Designing a minibinder for a DUF5666 domain-containing protein

How does a small protein grip a surface built mostly from beta strands, where nonpolar side chains lie among serines, threonines and flexible, positively charged residues? Covering nonpolar groups is generally favorable, but a polar group that loses its water needs a new partner. That is the problem posed by this site on a DUF5666 domain-containing protein from Burkholderiales.

Target sequence: MKRLLTTTLAAAALCGGLAWAHGDEKARHGGLVQMAGEVKFELVTKGDTVELYLDDHGQTMPTSKLSGKLTVLSGSSKSEAKLEPATGDKLVAKGVKLSKGDKVIALVTTEDKKTSSARFVIK

Starting binder, 69 residues: QRPKSNGQFNERRVKALEKTFDAIVEEMKKNPGLSDDDTEKILEKYAKKYAKPEDADYIVDFLVNFFNA

This is the structural model for those sequences.
């Protein structure tokens, strides 16, 4: 798409601000991205709900048979929340309110009992 | 210290990671303000206690980079 209402190539701004400037480990859902081996974790916060998306080799992993856990360290206070499958394409932890600076370990266990893990710092 | 990787864990490694994590959190509650160096030493102690030798360095690397992030 070419932005012709102004001069385009100036470059930095491409189109509308929606999906722009994504790299190969880019967010697809506006969240924080971390790689765990070949699996891309994307962590999205929505109020008191945390959503986790997983991509394996560029494909969204089906989540219906996955399980997981968030471990949150806020200062010296630890909490845990279960990640449960939702809608086939994400894991969801409810009742989790993340604040800037919180540190999170996300663990996701597949049907074959292998676990992928990622660390996040909430911004 | 650079994060080595978020990682893939088998069930054995997950159990050791969780035990090591819980132990260090209890130490932090007892000793608020642990230095980064003291935190790493404690992580090494507990990882060696709970993990097989081939897993211990991986667990320490993962948790050091978690706590020092």
């Amino acid at each position: 798409m070419k932005r012709l209402l102004t001069t385009t190539l100036a470059a930095a701004a491409l189109c509308g601000g929606l999906a722009w400037a994504h790299g190969d480990e880019k967010a697809r859902h506006g969240g924080l991205v971390q790689m765990a081996g070949e699996v891309k974790f994307e962590l999205v916060t929505k109020g008191d709900t945390v959503e986790l998306y997983l991509d394996d080799h560029g494909q969204t992993m089906p989540t219906s048979k996955l399980s997981g856990k968030l471990t949150v360290l806020s200062g010296s206070s630890k909490s845990e929340a279960k990640l449960e499958p939702a809608t086939g394409d994400k894991l969801v932890a409810k009742g989790v309110k993340l604040s800037k600076g919180d540190k999170v370990i996300a663990l996701v266990t597949t049907e074959d009992k292998k676990t992928s893990s990622a660390r996040f710092v909430i911004k | 210290q650079r994060p080595k990787s978020n990682g893939q864990f088998n069930e054995r490694r997950v159990k050791a990671l969780e035990k090591t994590f819980d132990a260090i959190v209890e130490e932090m509650k007892k000793n608020p303000g642990l230095s980064d160096d003291d935190t790493e030493k404690i992580l090494e102690k507990y990882a060696k206690k709970y993990a097989k030798p081939e897993d211990a360095d991986y667990i320490v690397d993962f948790l050091v980079n978690f706590f020092n992030a």

All structures and binding effects here are computed, not measured. Each candidate is made from the best design so far, called the parent, and compared with it.

Binder Gly7, in the loop before helix 1, hydrogen-bonds through its backbone to target Ser117, while Asn65 in binder helix 3 grazes target Arg119. What would you expect from G7Y together with N65Y?

Prediction: Expect weaker binding, likely. Tyr7 rests on target Ala36 and Tyr65 on target Arg119, but position 7 loses its hydrogen bonds, and binder Asn6 lets go of target Gln34, Ala36 and Ala118. The disturbed loop may outweigh the new packing, though neither mutation is tested alone.

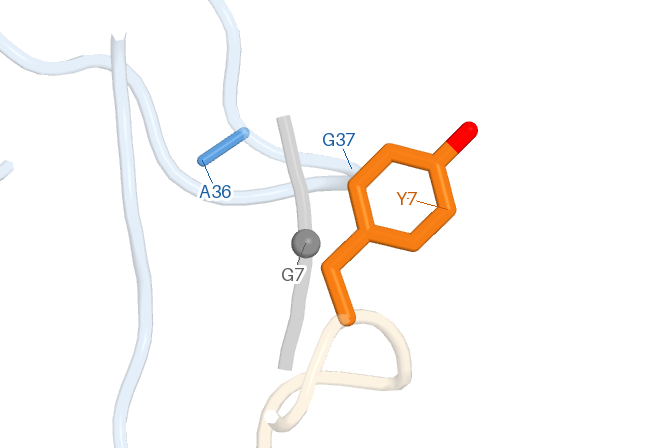
G7Y beside target Ala36 and Gly37, with the old binder laid onto the new pose, the old residue gray, the new one orange and the target's residues blue. Here and below, any dashes link polar atoms that lie close in one sampled model; the discussion ignores those that don't recur across predictions.

Phe66, in binder helix 3, lies against target Leu73, Lys103, Val104, Ile105 and Arg119. Is it true that F66I would impair recognition of the target?

Prediction: True, recognition would be impaired. Ile66 no longer reaches target Leu73 or Val104, and binder Phe67 loses its backbone hydrogen bond to target Lys103. A smaller, branched side chain probably cannot cover this patch as the ring does.

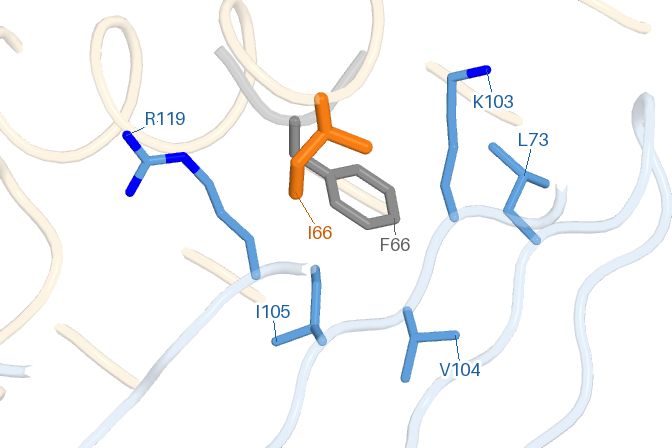
F66I among target Leu73, Lys103, Val104, Ile105 and Arg119.

In the binder loop, Phe9 pairs its backbone with that of target Thr115 and leans on target Ser117. Is F9E, combined with F66I at the patch around target Ile105, harmful or helpful?

Prediction: Very harmful, apparently. No reliable bound arrangement emerges, so new contacts cannot be described. Removing both rings may loosen the loop and helix 3 at once.

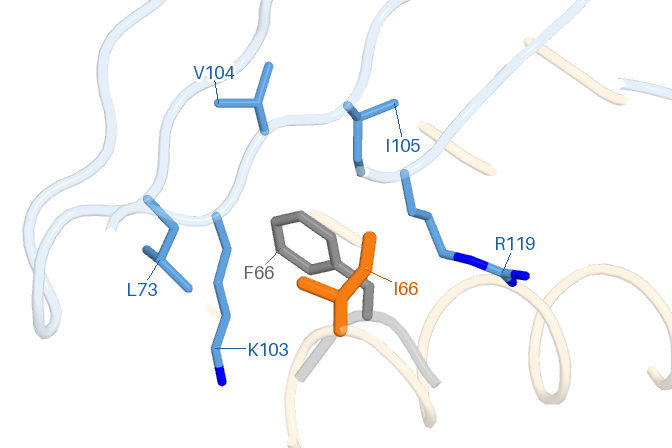
F66I, laid onto the parent's pose, with target Leu73, Lys103, Val104, Ile105 and Arg119.

Phe62, in binder helix 3, covers target Ile105, Ser117 and Arg119, and its backbone hydrogen-bonds to that arginine. Does F62M disrupt association with the target?

Prediction: Yes, severely, and the binder cannot be placed with confidence. Methionine is also nonpolar, which suggests that the ring's breadth and rigidity matter here.

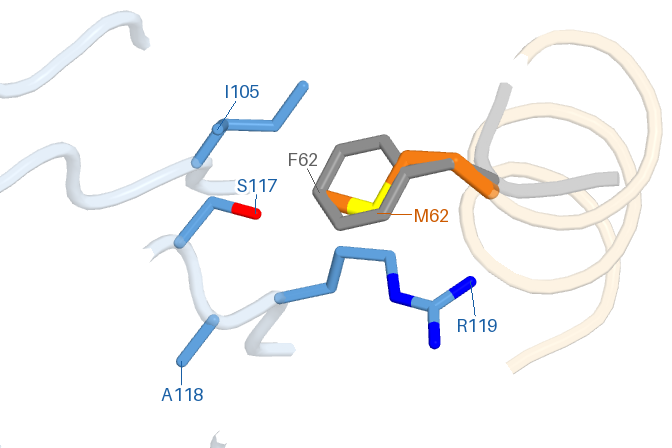
F62M with target Ile105, Ser117, Ala118 and Arg119.

Asp61, in binder helix 3, only brushes target Arg119. What would you expect if D61E were applied?

Prediction: Expect roughly unchanged binding, so the parent stays. Glu61 finds no lasting partner. Elsewhere, binder Gln8 gains contact with target Lys114 while binder Asn6 loses its hydrogen bond to target Gln34. Neither acid seems to contribute much directly.

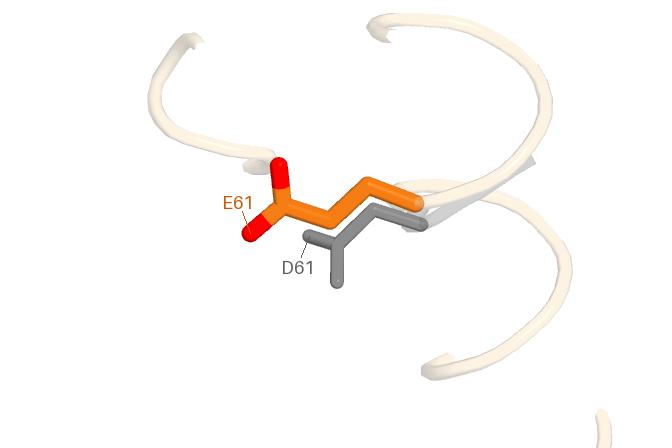
D61E, with no target residue near enough to draw.

Gln8, in the binder loop, sits against target Ser116 and hydrogen-bonds to it. Is it true that Q8V would impair recognition?

Prediction: Not true; recognition would improve, and Q8V is carried forward. Val8 gives up the hydrogen bond and only skims target Lys114, Thr115 and Ser116, so the contacts do not explain the gain. Perhaps a nonpolar side chain is easier to take out of water at this spot.

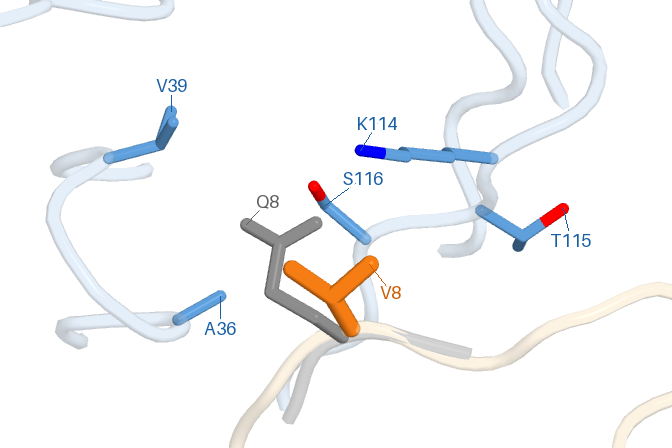
Q8V with target Ala36, Val39, Lys114, Thr115 and Ser116.

In binder helix 3, Asp61 lightly touches target Arg119, and Asn68 does the same with target Lys103. Is the pair D61W and N68Q harmful or helpful?

Prediction: Harmful, apparently. Trp61 settles against the arginine and Gln68 stays marginal, while binder Asn6 loses hydrogen bonds to target Gln34 and Met35 and its contact with target Ala36. Those losses may be the cost, but either mutation could be responsible.

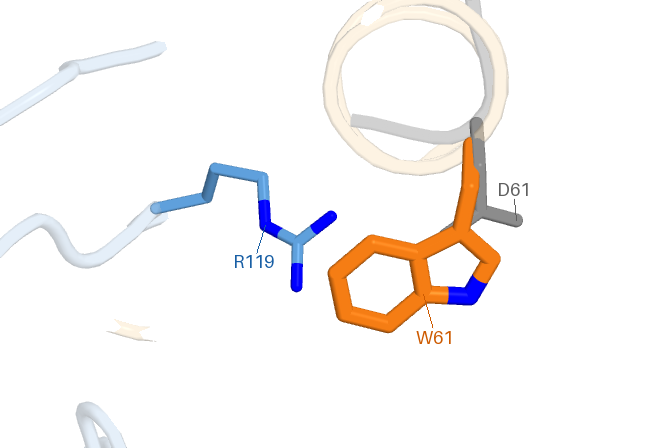
D61W beside target Arg119.

Val14, in binder helix 1, rests on target Thr115. Does V14T disrupt association?

Prediction: Yes, association is badly disrupted. Thr14 meets the same threonine, and the only lost contact is the hydrogen bond from the backbone of binder Ala69 to target Lys103. That hardly explains so large an effect. Exchanging a methyl group for a hydroxyl may bury a polar group without a partner.

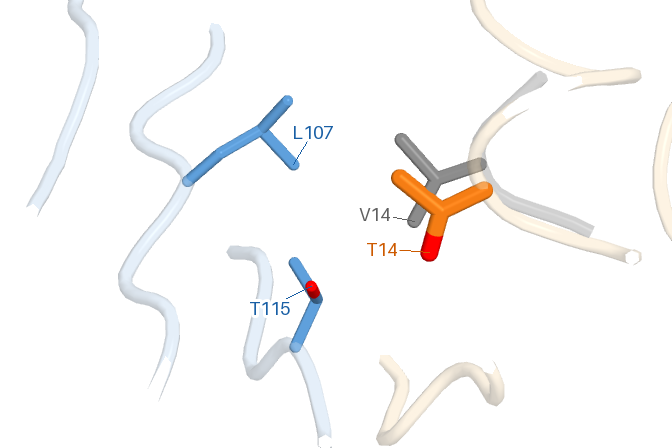
V14T with target Leu107 and Thr115.

Binder Asn68, at the end of helix 3, makes only glancing contact with target Lys103. What would you expect from N68A?

Prediction: Expect weaker binding, likely. Ala68 keeps the same faint contact, so the interface offers no explanation. Asparagine may suit the end of this helix, which would also fit the decline in the candidate containing N68Q.

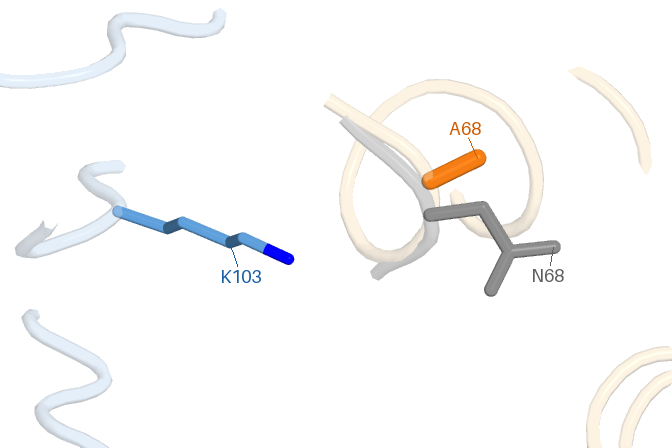
N68A beside target Lys103.

Binder Gly7 pairs its backbone with that of target Ser117, while Leu17 in binder helix 1 has no consistent target contact. Is it true that G7P with L17M would impair recognition?

Prediction: Not true; recognition would improve, and both mutations join the parent. Pro7, which has no backbone NH, loses the pairing and grazes target Thr115, while Met17 just reaches target Leu107. Binder Lys29 gains contact with target Ser76, but binder Asn6 loses much of its hold. Proline might stiffen the loop and methionine might improve the fit, although this candidate cannot separate them.

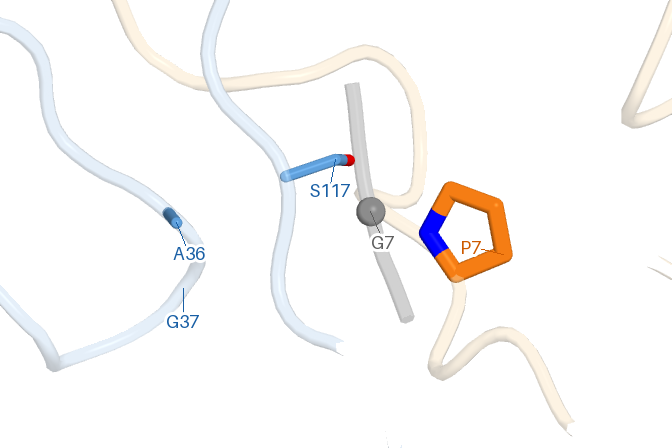
G7P with target Ala36, Gly37 and Ser117.

Ser5, in the binder loop, has no lasting contact with the target. Is S5E harmful or helpful?

Prediction: Neither, apparently, and the parent is kept. Glu5 also stays free, probably too far from the target's lysines and arginines for its charge to count.

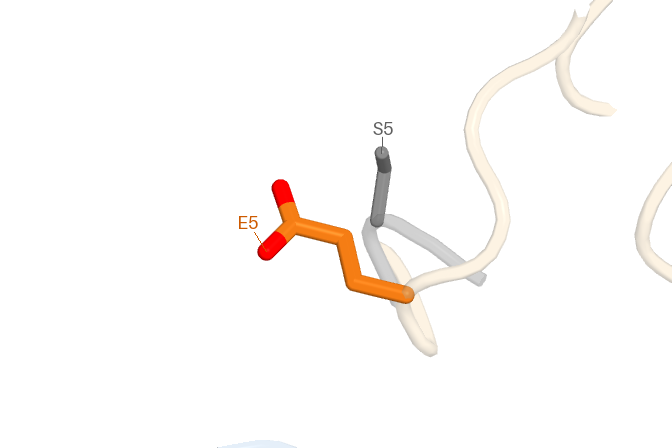
S5E, with no target residue within drawing range.

Binder Phe9 shares a backbone hydrogen bond with target Thr115, and binder Phe66 spans target Leu73, Lys103, Val104, Ile105 and Arg119. Do F9R and F66K together disrupt association?

Prediction: Yes, severely, leaving no trustworthy bound structure. The pair removes aromatic surface and brings positive charge toward a site already rich in it. Either effect could contribute, and the share of each mutation is unknown.

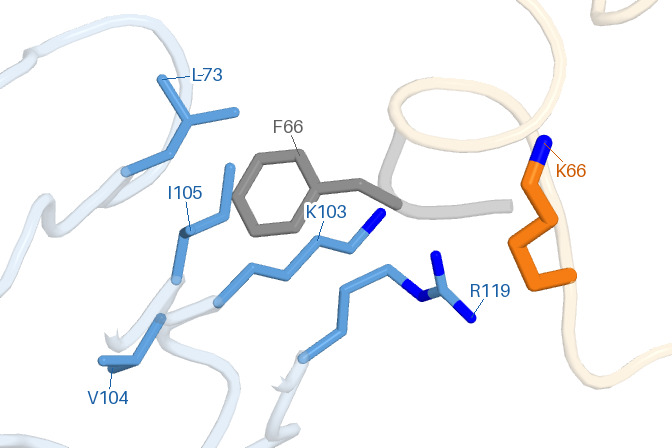
F66K, laid onto the parent's pose, with target Leu73, Lys103, Val104, Ile105 and Arg119.

Phe21, in binder helix 1, presses on target Thr71, Lys78 and Ile105. What would you expect from F21V?

Prediction: Expect weaker binding, likely. Val21 retains only a light touch on target Lys78. It seems too short to reach across the strands as the ring does.

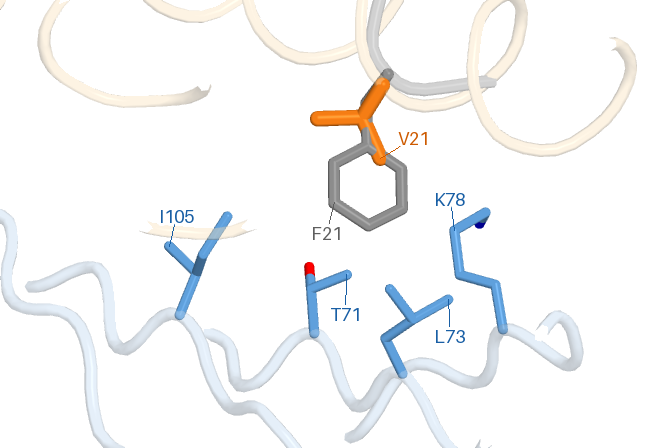
F21V with target Thr71, Leu73, Lys78 and Ile105.

In the current parent, binder loop residue Val8 lies against target Lys114. Is it true that V8W would impair recognition?

Prediction: Not true; recognition would improve, and this candidate becomes the parent. The binder shifts, and Trp8 contacts target Val39, Met61, Thr110, Lys114, Thr115 and Ser116. Binder Pro7 now meets target Ala36 and Gly37, and its backbone hydrogen-bonds to target Ser116. The large indole ring probably fills a partly nonpolar space that valine leaves open, helping to seat the loop.

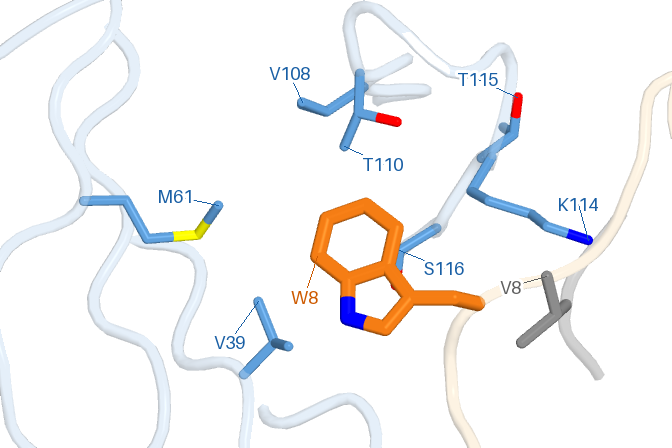
V8W among target Val39, Met61, Val108, Thr110, Lys114, Thr115 and Ser116.

Ala47 sits in binder helix 2 and makes no regular contact with the target. Is A47G harmful or helpful?

Prediction: Harmful, apparently. Gly47 makes none either, yet binder Pro7 loses its hold on target Ala36, Gly37 and Ser116, even as binder Met17 and Met28 settle on target Leu107 and Ser76, respectively. Glycine tends to destabilize helices, so the effect may travel through the binder's fold.

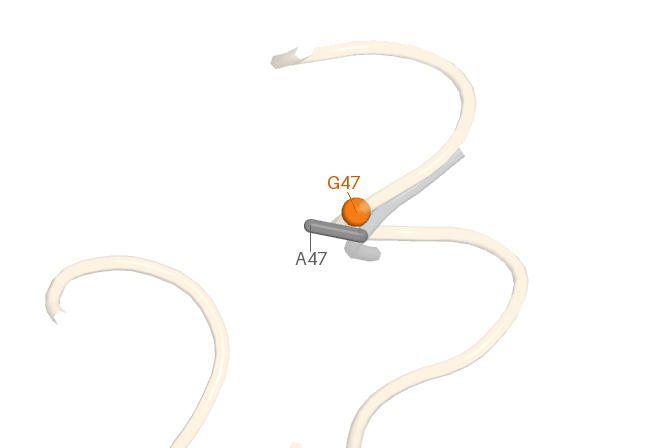
A47G, with no target residue close enough to show.

In binder helix 1, Glu18 forms a salt bridge with target Lys69, and Phe21 covers target Thr71, Lys78 and Ile105. Do E18L and F21I together disrupt association?

Prediction: Yes, association is disrupted. Leu18 merely brushes target Lys69 and Leu107, and Ile21 only skims the ring's former partners. Binder Val25 gains contact with target Lys78, but binder Asp22 comes near the like charge of target Glu80. Thinner packing at position 21 would agree with F21V, while the cost of the lost salt bridge is not isolated.

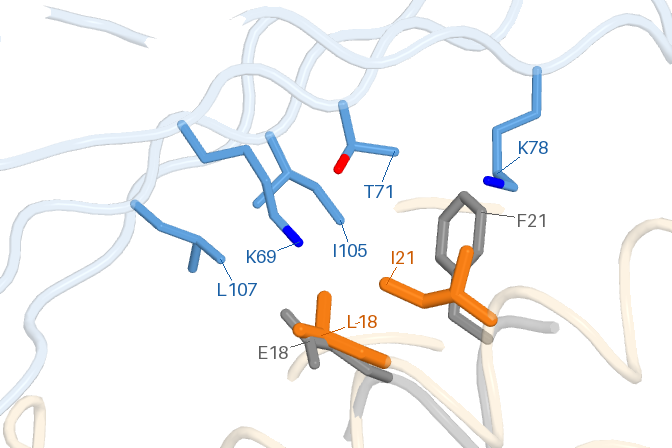
E18L and F21I with target Lys69, Thr71, Lys78, Ile105 and Leu107.

Leu63, in binder helix 3, just reaches target Ile105. What would you expect from L63I?

Prediction: Expect much weaker binding, with no dependable placement of the binder. So slight a contact does not account for this. Isoleucine branches closer to the backbone and may upset the packing that positions binder Phe62 and Phe66.

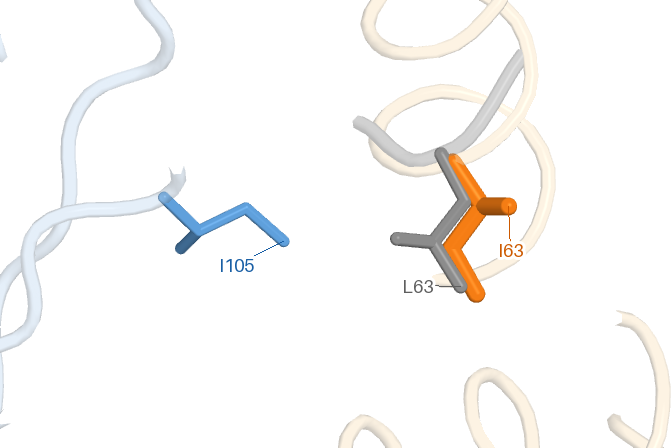
L63I beside target Ile105.

Phe67, in binder helix 3, leans on target Leu73, and its backbone hydrogen-bonds to target Lys103. Is it true that F67H would impair recognition?

Prediction: True, recognition would be greatly impaired, and no convincing complex emerges. Histidine keeps a ring, but a smaller, more polar one that is probably a poor partner for leucine.

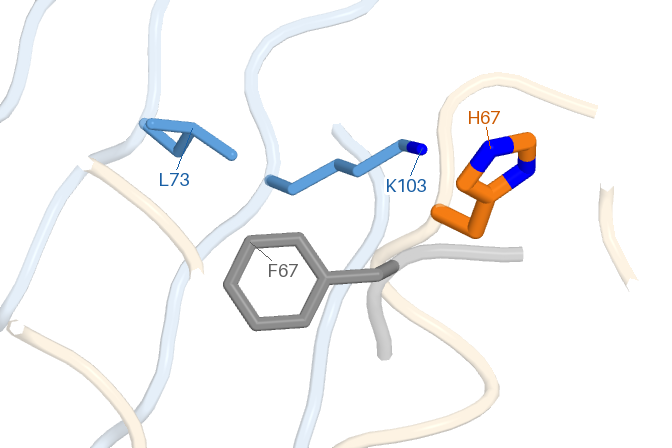
F67H, laid onto the parent's pose, with target Leu73 and Lys103.

Met17, in binder helix 1, lightly touches target Leu107 and Ser117. Is M17L, which restores the starting residue, harmful or helpful?

Prediction: Very harmful, apparently. Leu17 has no lasting target contact, and binder Pro7 loses its backbone hydrogen bond to target Ser116. This isolates methionine as important in this parent, beyond what its faint contacts suggest. Its flexible, unbranched chain may let helix and loop fit the target together.

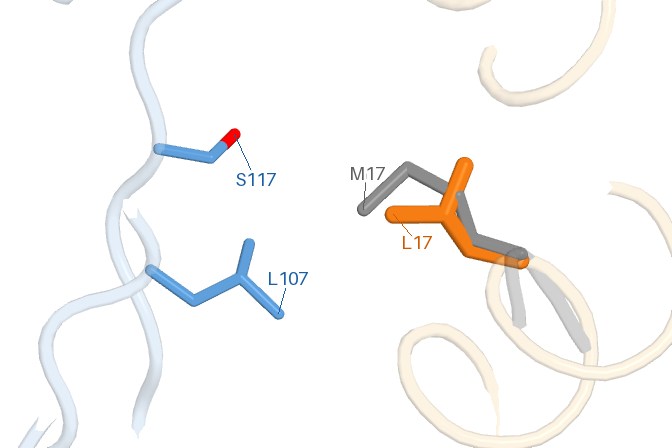
M17L with target Leu107 and Ser117.

The best design overall is the V8W candidate, which differs from the start by G7P, Q8W and L17M and is predicted to bind far better.

Its sequence: QRPKSNPWFNERRVKAMEKTFDAIVEEMKKNPGLSDDDTEKILEKYAKKYAKPEDADYIVDFLVNFFNA

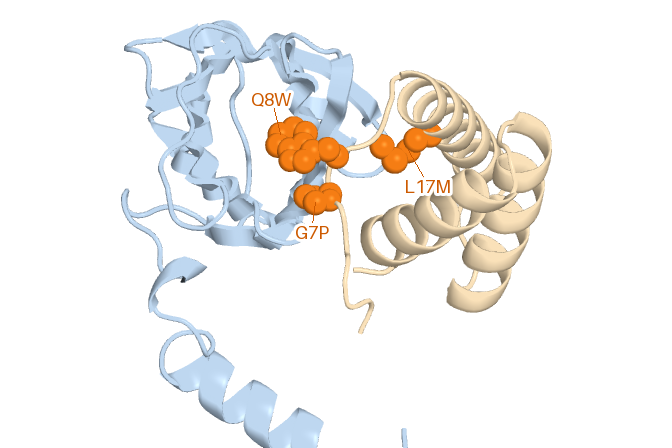
The whole final complex, with the target pale blue, the binder pale orange and the side chains that differ from the start as orange spheres.

What does this target want from a binder? The predictions favor broad, nonpolar rings over the strands around target Leu73 and Ile105, supplied by binder Phe21, Phe62, Phe66 and Phe67. In the loop, they favor tryptophan at position 8, reaching target Val39 and Met61, between Pro7 and Phe9, whose backbones hydrogen-bond to target Ser116 and Thr115. In helix 1, they favor nonpolar Val14 against target Thr115 and flexible Met17 near target Leu107. Binder Glu18 and Asp22 form modelled salt bridges with target Lys69 and Lys78, though their separate worth is untested.

The predictions weigh against smaller, more polar or charged replacements for those rings, a hydroxyl at position 14 and glycine at position 47. They also favor keeping binder Leu63 and Asn68, where even modest changes lower the expected binding although these residues hardly meet the target.